Student: The target is bacterial thioredoxin, with this sequence: MAIEVTNDSFQETLGANDLVLVDFWAPWCGPCKAMLPRLEELSTKVEGKAVVAKCNVDESPAPAQQYGVRSIPTLILFKKGQAVEQWVGVQEVATLEEKILSHSA

The starting binder is an antibody Fv, with these heavy and light variable domains: VH: EVQLVQSGRGLVRPGGSLRLSCAASGFTFSKHLMSWVRQGPGMGLEWVSTITKSGLFIYYVDSVKGRFTISRDNSKDTLFLHMTSLRAEDTAVYYCAKTDEKKEDLLAMDSWGQGTLVTVSS VL: DIVMTQSPSTLSASVGDRVTITCRASQSVDDDLAWYQQKPGKAPKLLMYKASTLQTGVPSRFSGSGSGTEFTLTISSLQTDDFATYYCQKYDDPPFTFGPGTKVEIK

Folding the sequences together gives this model.
């Protein structure tokens, strides 16, 4: 299950986990809502290898601002707290899973 | 109770600039997305721009991209539209509008300002 | 971009008539559709959102239906206060485009 990260928990989540995929989203963003069920599917497929997270940019704008997110949905894969991959727009689960697994080796 | 009071200049030549303002009261301004909508003489409504609660994300209709800048000052409960490189087709009444506070993807505009006429004429 | 259309563009009716206005989107907007009423010289007023949810203070003679690409606004018994122009608007994703409007006039 994808976890929610906030202004306060974002850095803790990155520090506590080797691989974290963060989806930056908002409730008023139609394409973002299309990603939500895909994040849940992905979370199941990568359980034990990566944390799948979502960050609501309306409630918690600071992480999006820190990482220069200018459009949503945007997904950023963090390895050991560093951004290593980024996607803009709706993504397929297989695409995200492949990249997560490539970084987990 | 909810009020959106608009000000700004009304007459400008092509290529000119104008800044519109919209002062809010009667609600928590920082909790609402804000929009500008315009209506040309005898024309329908045209959405112009929307700015998110924090101002982090901004959207424009294609015809004004690069010429118009929406902004907000949440400490003063004020919305702005800075218009540059104005053209005759920008002539319209400009309305500011607020969304409902409901967070579940509701972007309907439940309160509107009185409108500001902007005339772009050579 | 999603194109919004409305029909009819103009409608003549009498007090007491049942009036139906149609709004169409070129692609699905789910139920993210609002209806507005505008009288001459005045700002628009929100009537409905989420295709069928009545805004607070709007008379129950107004109703809405539809989802996806086709939506209707119905006035069950037209009153003198209802002569106005009606606009639909999609708000599923930017751009938040309005329909071209339907003017309801006295017959």
């Amino acid at each position: 299950m994808a976890i929610e990260v906030t202004n306060d928990s974002f850095q803790e989540t990155l520090g506590a986990n080797d691989l974290v995929l963060v989806d930056f989203w908002a409730p008023w963003c139609g394409p973002c809502k299309a990603m939500l069920p895909r994040l849940e599917e992905l979370s199941t497929k990568v359980e034990g290898k990566a944390v799948v997270a979502k960050c609501n940019v309306d409630e918690s704008p600071a992480p999006a601002q820190q990482y220069g997110v200018r459009s949503i949905p945007t997904l950023i894969l963090f390895k050991k707290g560093q951004a290593v991959e980024q996607w803009v727009g709706v993504q397929e689960v297989a695409t995200l899973e492949e990249k997560i697994l490539s970084h987990s080796a | 109770e909810v009020q959106l009071v608009q000000s700004g200049r009304g007459l400008v030549r092509p290529g000119g600039s104008l800044r519109l303002s919209c002062a809010a009261s009667g609600f928590t301004f920082s909790k609402h997305l804000m929009s500008w909508v315009r209506q040309g003489p005898g024309m329908g409504l045209e959405w112009v721009s929307t700015i998110t609660k924090s101002g982090l994300f901004i959207y424009y209709v294609d015809s004004v991209k690069g010429r118009f800048t929406i902004s907000r000052d949440n400490s003063k409960d004020t919305l702005f539209l800075h218009m540059t490189s104005l053209r005759a087709e920008d002539t319209a009444v400009y309305y500011c509008a607020k969304t409902d506070e409901k967070k579940e993807d509701l972007l309907a505009m439940d309160s509107w300002g009185q409108g500001t006429l902007v005339t772009v004429s050579s | 971009d999603i194109v919004m259309t409305q029909s009819p563009s103009t409608l003549s009716a009498s007090v007491g008539d049942r009036v139906t206005i149609t709004c169409r989107a070129s692609q699905s907007v789910d139920d993210d559709l609002a209806w507005y009423q505008q009288k001459p010289g005045k700002a628009p007023k929100l009537l409905m959102y989420k295709a069928s949810t009545l805004q607070t203070g709007v008379p129950s003679r107004f109703s809405g239906s539809g989802s996806g690409t086709e939506f209707t606004l119905t006035i069950s018994s037209l009153q003198t206060d209802d002569f106005a122009t009606y606009y639909c608007q999609k708000y599923d994703d930017p751009p938040f485009t309005f329909g071209p409007g339907t003017k309801v006039e006295i017959k």

Where do they meet?

Tutor: The structures and effects here are all model-based predictions, with no experimental test behind them. Numbering runs sequentially along each chain. Heavy Leu33 in CDR-H1 and heavy Thr52 and Tyr59 in CDR-H2 gather around target Trp28. Heavy Phe57 lies against target Val57 and the stretch from Val69 to Ile72. Heavy Ser54 and Leu56 meet target Pro61 and Gln65, while heavy Lys53 touches target Asp58 and forms a salt bridge with Glu59. In CDR-L3, light Asp92 shares a backbone hydrogen bond with target Gly30, and light Asp93 rests against target Pro31.

Student: What happens with arginine in place of heavy Phe57, phenylalanine in place of heavy Lys103 and tryptophan in place of light Asp93?

Tutor: This variant is far less likely to bind, by the model. It cannot be placed reliably on the target, so there are no new contacts to read. Putting a charge where heavy Phe57 met target Val57 and Ile72 is plausibly costly, but the other mutations may share the blame.

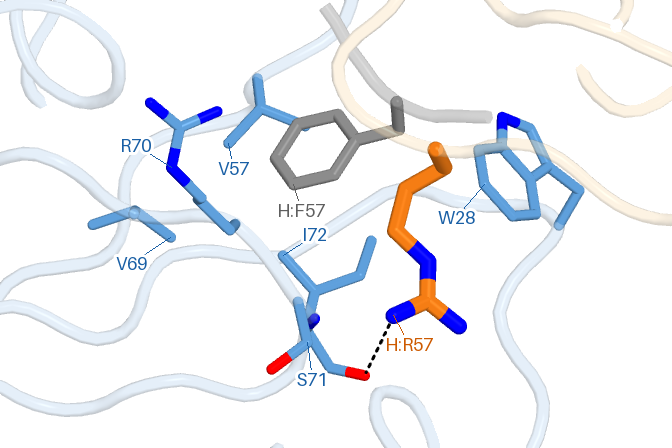
Arginine (new, orange) in place of heavy Phe57 (old, gray), with target residues in blue, including Trp28, Val57 and Ile72. The close-ups each come from a single predicted structure, whose polar contacts are dashed; the discussion ignores those that don't recur across predictions.

Student: And methionine in place of heavy Tyr59, aspartate in place of heavy Glu104 and glycine in place of light Asp30?

Tutor: Predicted affinity rises, and this becomes the parent sequence. Methionine keeps the tyrosine's contact with target Trp28, and its flexible, nonpolar chain may fit that ring well. The other positions have no stable target contact before or after, though light Asp93 gains a hydrogen bond to the target Gly30 backbone. No single mutation can take the credit.

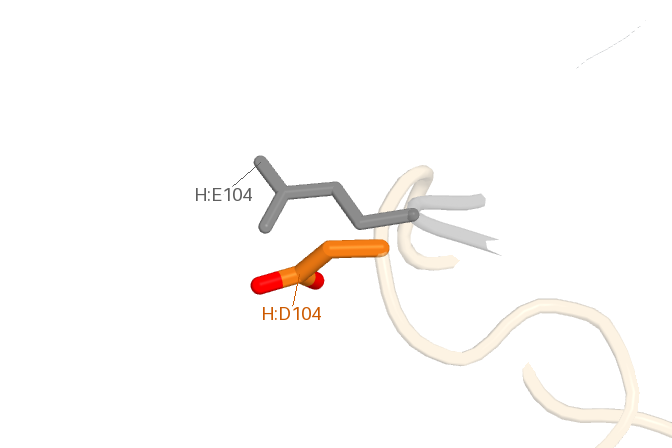
Aspartate in place of heavy Glu104, with no target residue near enough to show.

Student: What about phenylalanine in place of heavy Leu56, glutamine in place of heavy Glu101 and glycine in place of light Asp93?

Tutor: The predicted effect is negative, so they are dropped. Heavy position 56 trades target Pro61 for Ala64, Val69 and Arg70, and heavy Gln101 only grazes target Glu59. Glycine gives up the aspartate's hold on target Gly30 and Pro31, and heavy Phe57 loses target Ser71. Those losses may outweigh the new ring's wider reach.

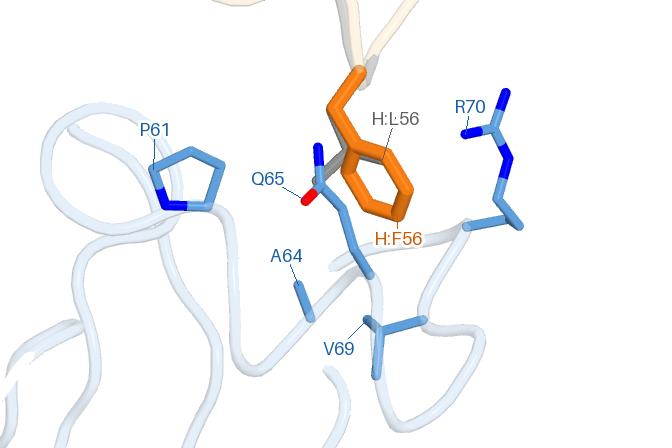
Phenylalanine in place of heavy Leu56, with target Pro61, Ala64, Gln65, Val69 and Arg70.

Student: How does isoleucine in place of heavy Thr52 fare, with aspartate in place of heavy Lys103?

Tutor: Predicted affinity falls sharply, and the parent sequence stays. Isoleucine still meets target Trp28, but its extra bulk and missing hydroxyl may disturb the fit. Aspartate loses the lysine's faint touch on target Pro27, and the backbone bond between light Asp92 and target Gly30 disappears.

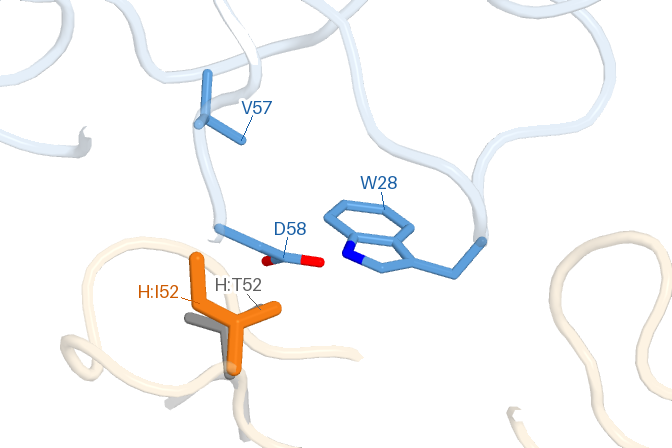
Isoleucine in place of heavy Thr52, with target Trp28, Val57 and Asp58.

Student: And histidine in place of heavy Lys53, with tyrosine in place of heavy Leu106?

Tutor: Predicted affinity is essentially unchanged, and neither is kept. Histidine stays against target Asp58 but loses the salt bridge to Glu59, suggesting that the bridge is dispensable. Neither residue at heavy position 106 has a lasting contact here, and heavy Glu101 comes near the like-charged target Asp58.

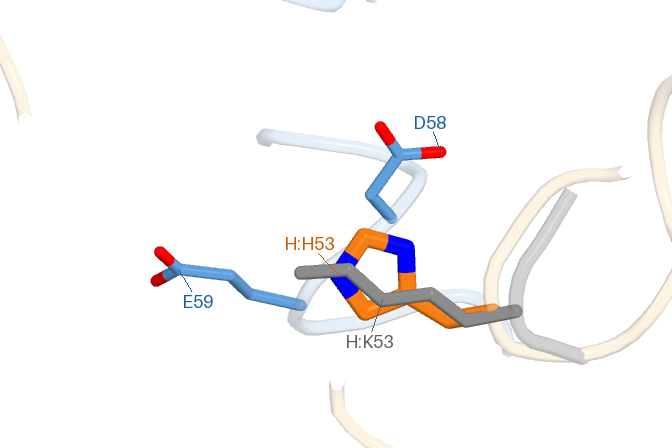
Histidine in place of heavy Lys53, with target Asp58 and Glu59.

Student: What comes of valine in place of heavy Lys103, phenylalanine in place of light Asp93 and lysine in place of light Pro94?

Tutor: Together they are expected to reduce affinity greatly, and are set aside. Phenylalanine still touches target Pro31 but cannot supply the aspartate's hydrogen bond to Gly30. Valine and lysine lose glancing contacts with target Pro27 and Trp28, respectively, and light Asp32 loses its salt bridge to target Lys33. The light chain's polar links probably matter.

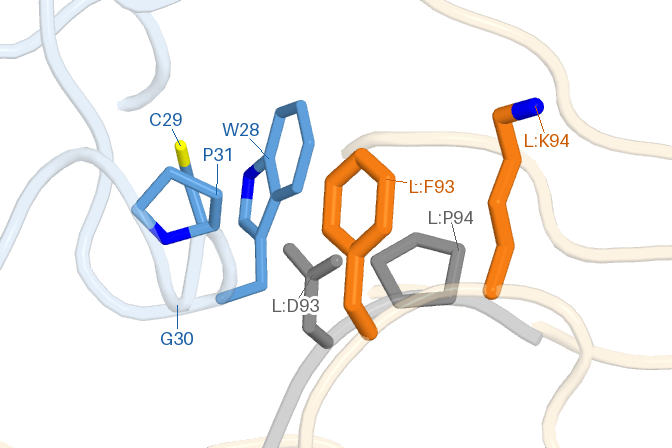
Phenylalanine in place of light Asp93 and lysine in place of light Pro94, with target Trp28 through Pro31.

Student: What does glutamate in place of heavy Asp105 do alone?

Tutor: It is expected to enhance affinity, and it joins the parent sequence. The longer CDR-H3 side chain just brushes target Pro27, where aspartate had no stable contact. Yet heavy Leu107 leaves target Trp28, heavy Glu101 approaches target Asp58 and Glu59, and heavy Asp104 approaches target Glu4. Like charges normally repel, so the contacts don't explain the gain.

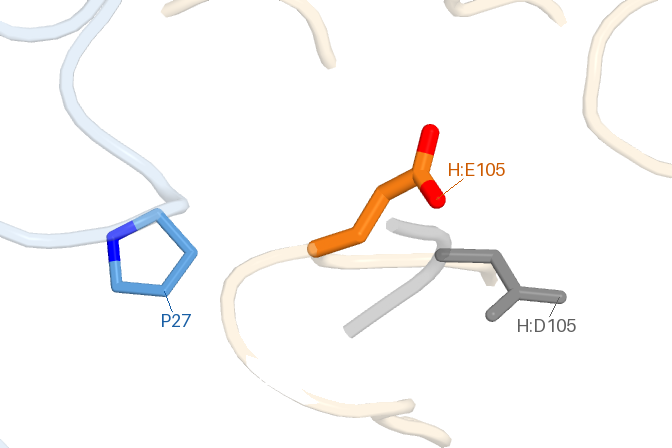
Glutamate in place of heavy Asp105 near target Pro27, with the old binder overlaid on the new pose.

Student: How about tyrosine in place of both heavy Leu33 and heavy Asp104, plus glutamate in place of light Asp32?

Tutor: The predicted effect is strongly negative, leaving the parent sequence as it is. Heavy Tyr33 adds hydrogen bonds to target Trp28 and Asp58, and light Glu32 preserves the bridge to target Lys33. However, heavy Asp104 by now touches target Trp25 and hydrogen-bonds to Asn56, and tyrosine forfeits that. Heavy Lys53 also leaves target Asp58. These losses, or crowding around target Trp28, could be responsible.

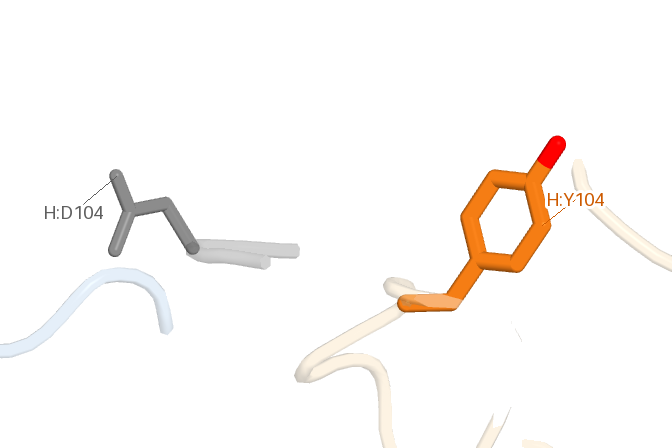
Tyrosine in place of heavy Asp104, with the old binder overlaid on the new pose and no target residue near enough to show.

Student: And glutamate in place of light Asp32 with threonine in place of heavy Ile58?

Tutor: This variant is more likely to bind, by the model, and both mutations carry forward. Light Glu32 keeps the salt bridge to target Lys33, heavy position 58 has no lasting contact either way, and heavy Lys103 gains a bridge to target Glu4. The credit can't be divided, but the glutamate alone seems unlikely to explain the previous variant's fall.

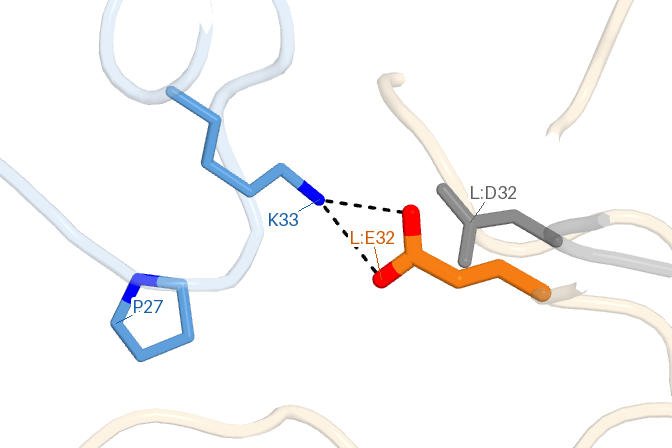
Glutamate in place of light Asp32, with target Pro27 and Lys33.

Student: What follows from tyrosine in place of heavy His32, glycine in place of heavy Lys53 and glutamine in place of heavy Gly55?

Tutor: The predicted effect is positive, giving a new parent sequence. None of the new residues steadily touches the target. Glycine abandons the lysine's contacts with target Asp58 and Glu59, and the bridge from heavy Lys103 to target Glu4 goes too. A more favorable loop shape is possible, but the contacts offer no explanation.

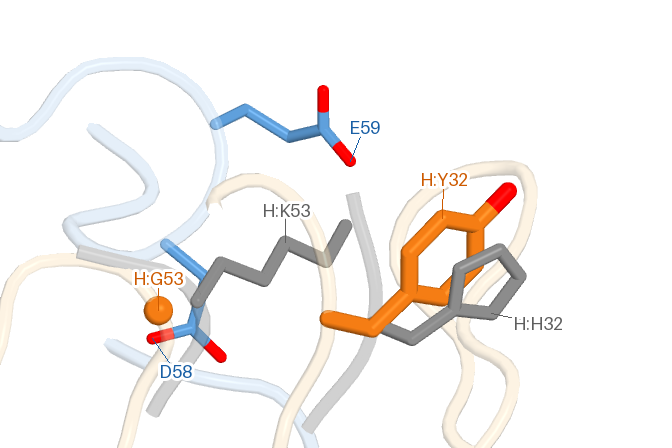
Glycine in place of heavy Lys53 and tyrosine in place of heavy His32, with target Asp58 and Glu59.

Student: And tyrosine in place of heavy Leu56, leucine in place of heavy Met59 and tyrosine in place of light Asp92?

Tutor: Predicted affinity falls steeply, so none is retained. Heavy Tyr56 leaves target Pro61 and hydrogen-bonds to the backbone of Ala64 and Val69, while heavy Leu59 still meets target Trp28. Light Tyr92 keeps a backbone bond to target Lys33 and settles against Gly30, which light Asp93 loses. The ring may displace its neighbor from a useful hydrogen bond.

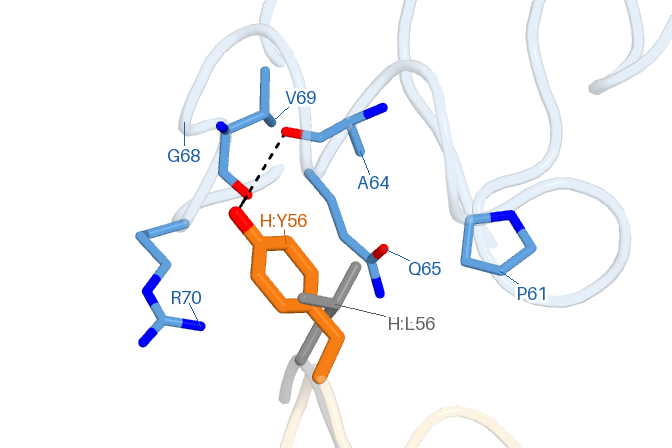
Tyrosine in place of heavy Leu56, with target residues including Pro61, Ala64, Val69 and Arg70.

Student: What about tyrosine in place of both heavy Phe57 and heavy Leu106, with glutamine in place of light Glu32?

Tutor: By the model, this variant is less likely to bind, and it is discarded. Heavy Tyr57 gains a hydrogen bond to the target Val69 backbone but loses Ser71. Heavy Leu106 now lies against target Trp28 in the parent sequence, and tyrosine loses that contact. Neutral glutamine cannot keep the salt bridge to target Lys33, and heavy Asp104 loses its bond to target Asn56. Any of these losses could contribute.

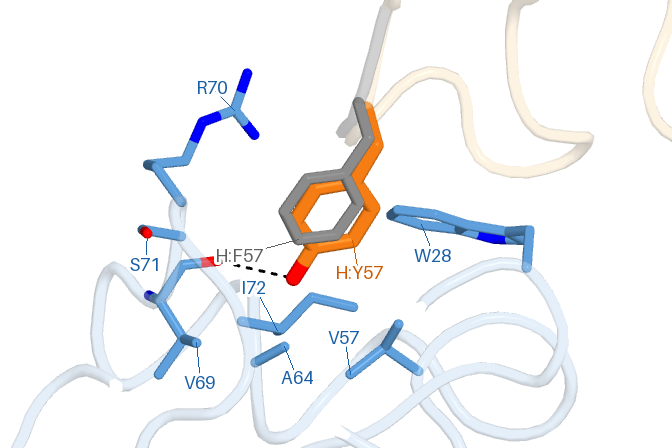
Tyrosine in place of heavy Phe57, with target residues including Trp28, Val57, Val69 and Ile72.

Student: And isoleucine in place of heavy Phe57, with asparagine in place of light Asp92?

Tutor: That pair is expected to reduce affinity severely, and is not adopted. Asparagine preserves the backbone bond to target Lys33. Isoleucine keeps target Trp28 and Ile72 but misses Val57, Arg70 and Ser71, while heavy Leu56 slips off target Pro61. This patch probably needs the breadth of a ring as well as a nonpolar surface, though the mutation isn't isolated.

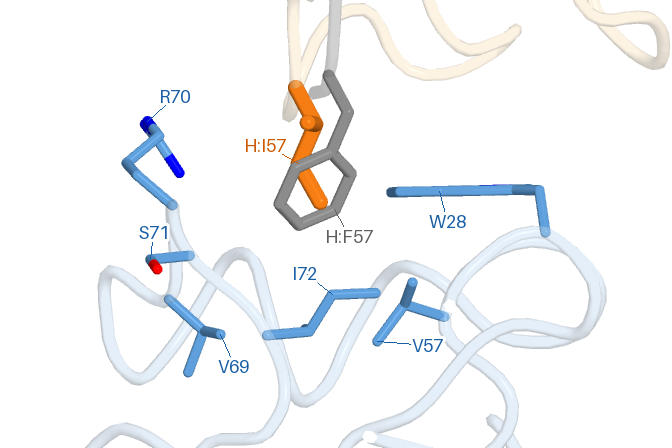
Isoleucine in place of heavy Phe57, with target Trp28, Val57 and Val69 through Ile72.

Student: What does glycine in place of light Asp93 do by itself?

Tutor: Predicted affinity falls, so aspartate stays. Glycine merely skims target Trp28 and loses the contact and hydrogen bond with Gly30. That supports a role for the aspartate's side chain, although glycine might also loosen the loop.

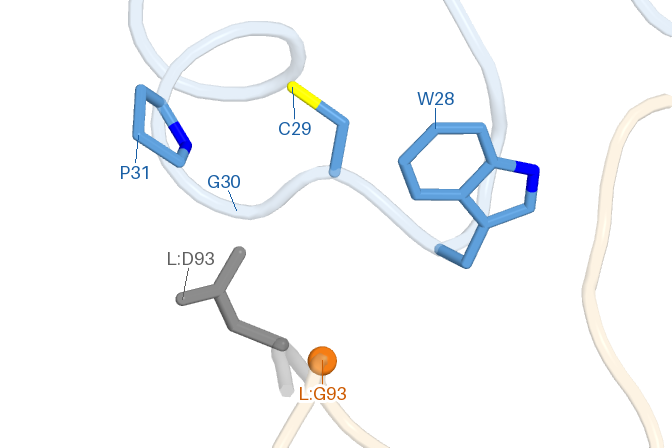
Glycine in place of light Asp93, with target Trp28 through Pro31.

Student: How about arginine in place of heavy Thr52, leucine in place of heavy Glu101 and asparagine in place of heavy Leu106?

Tutor: The model makes this variant much less likely to bind, and the parent sequence stands. No dependable bound arrangement emerges. The original threonine and leucine touch target Trp28, and the glutamate touches target Pro27 and Asp58. A long, charged arginine and a polar asparagine may suit the tryptophan's surroundings poorly.

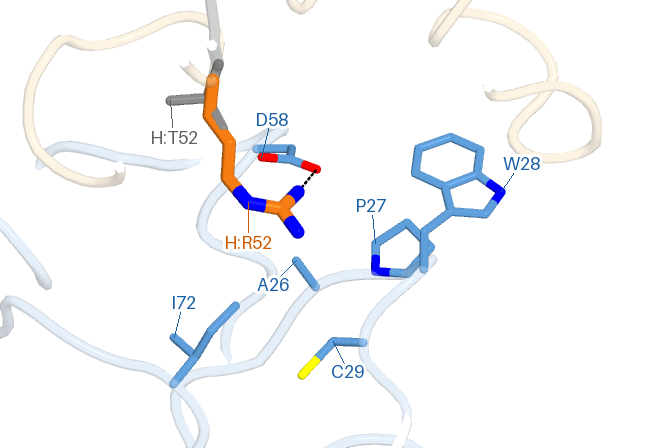
Arginine in place of heavy Thr52, with target residues including Pro27, Trp28 and Asp58.

Student: And valine in place of light Phe96?

Tutor: Its predicted effect is strongly negative, so phenylalanine remains. The ring only grazes target Trp28, and valine makes no stable contact. Yet heavy Asp104 also loses target Trp25 and Asn56, which suggests that this CDR-L3 ring helps hold CDR-H3 in position.

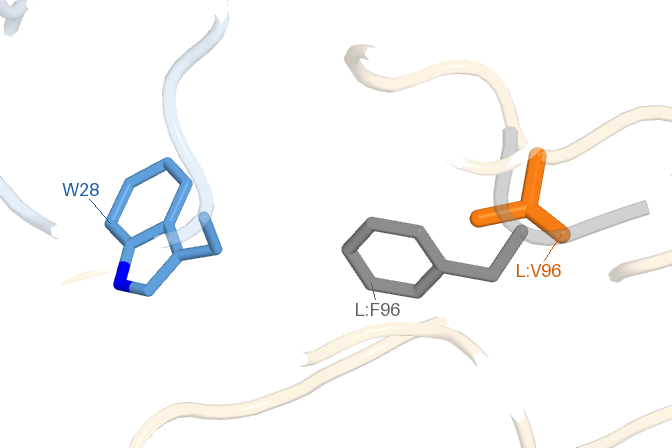
Valine in place of light Phe96, with target Trp28.

Student: What about valine in place of heavy Leu106?

Tutor: It is expected to reduce affinity, and leucine is kept. Valine, apparently too short, loses target Trp28, and heavy Leu107 takes up contact there instead. Heavy Glu101 also leaves target Pro27, and heavy Asp104 loses its bond to target Asn56, so the loop may shift.

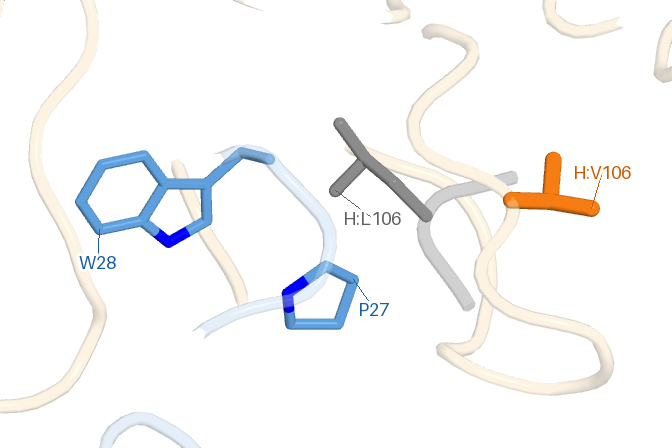
Valine in place of heavy Leu106, with target Pro27 and Trp28.

Student: Which design comes out best overall?

Tutor: The current parent sequence: VH: EVQLVQSGRGLVRPGGSLRLSCAASGFTFSKYLMSWVRQGPGMGLEWVSTITGSQLFTMYVDSVKGRFTISRDNSKDTLFLHMTSLRAEDTAVYYCAKTDEKKDELLAMDSWGQGTLVTVSS VL: DIVMTQSPSTLSASVGDRVTITCRASQSVGDELAWYQQKPGKAPKLLMYKASTLQTGVPSRFSGSGSGTEFTLTISSLQTDDFATYYCQKYDDPPFTFGPGTKVEIK

It carries heavy Tyr32, Gly53, Gln55, Thr58, Met59, Asp104 and Glu105, with light Gly30 and Glu32. By the model, it is far more likely to bind than the starting antibody, and its interface is predicted with confidence.

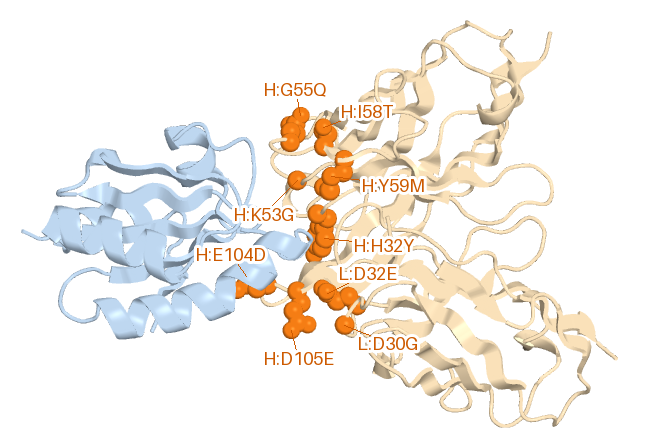
The whole final complex, with the target pale blue, the binder pale orange and side chains that differ from the start as orange spheres.

Student: So what does this target want from a binder?

Tutor: The predictions favor a snug, mostly nonpolar surround for target Trp28: heavy Leu33, Thr52, Met59 and Leu106, with light Pro94. They also favor phenylalanine at heavy position 57, spanning target Trp28, Val57 and Arg70 to Ile72, beside heavy Leu56 against target Pro61 and Gln65.

Around that core, they favor acidic side chains with specific partners: light Asp93 for the target Gly30 backbone, light Glu32 for target Lys33 and heavy Asp104 for target Asn56. Single mutations give the clearest support to light Asp93, heavy Leu106, heavy Glu105 and light Phe96, though the last two hardly reach the target.

The predictions argue against shrinking those residues and, less directly, against added bulk at heavy positions 33, 52 and 56. The salt bridge to target Glu59 appears optional, and new hydrogen bonds seem a poor trade when they come with the loss of contacts at target Gly30 or Asn56.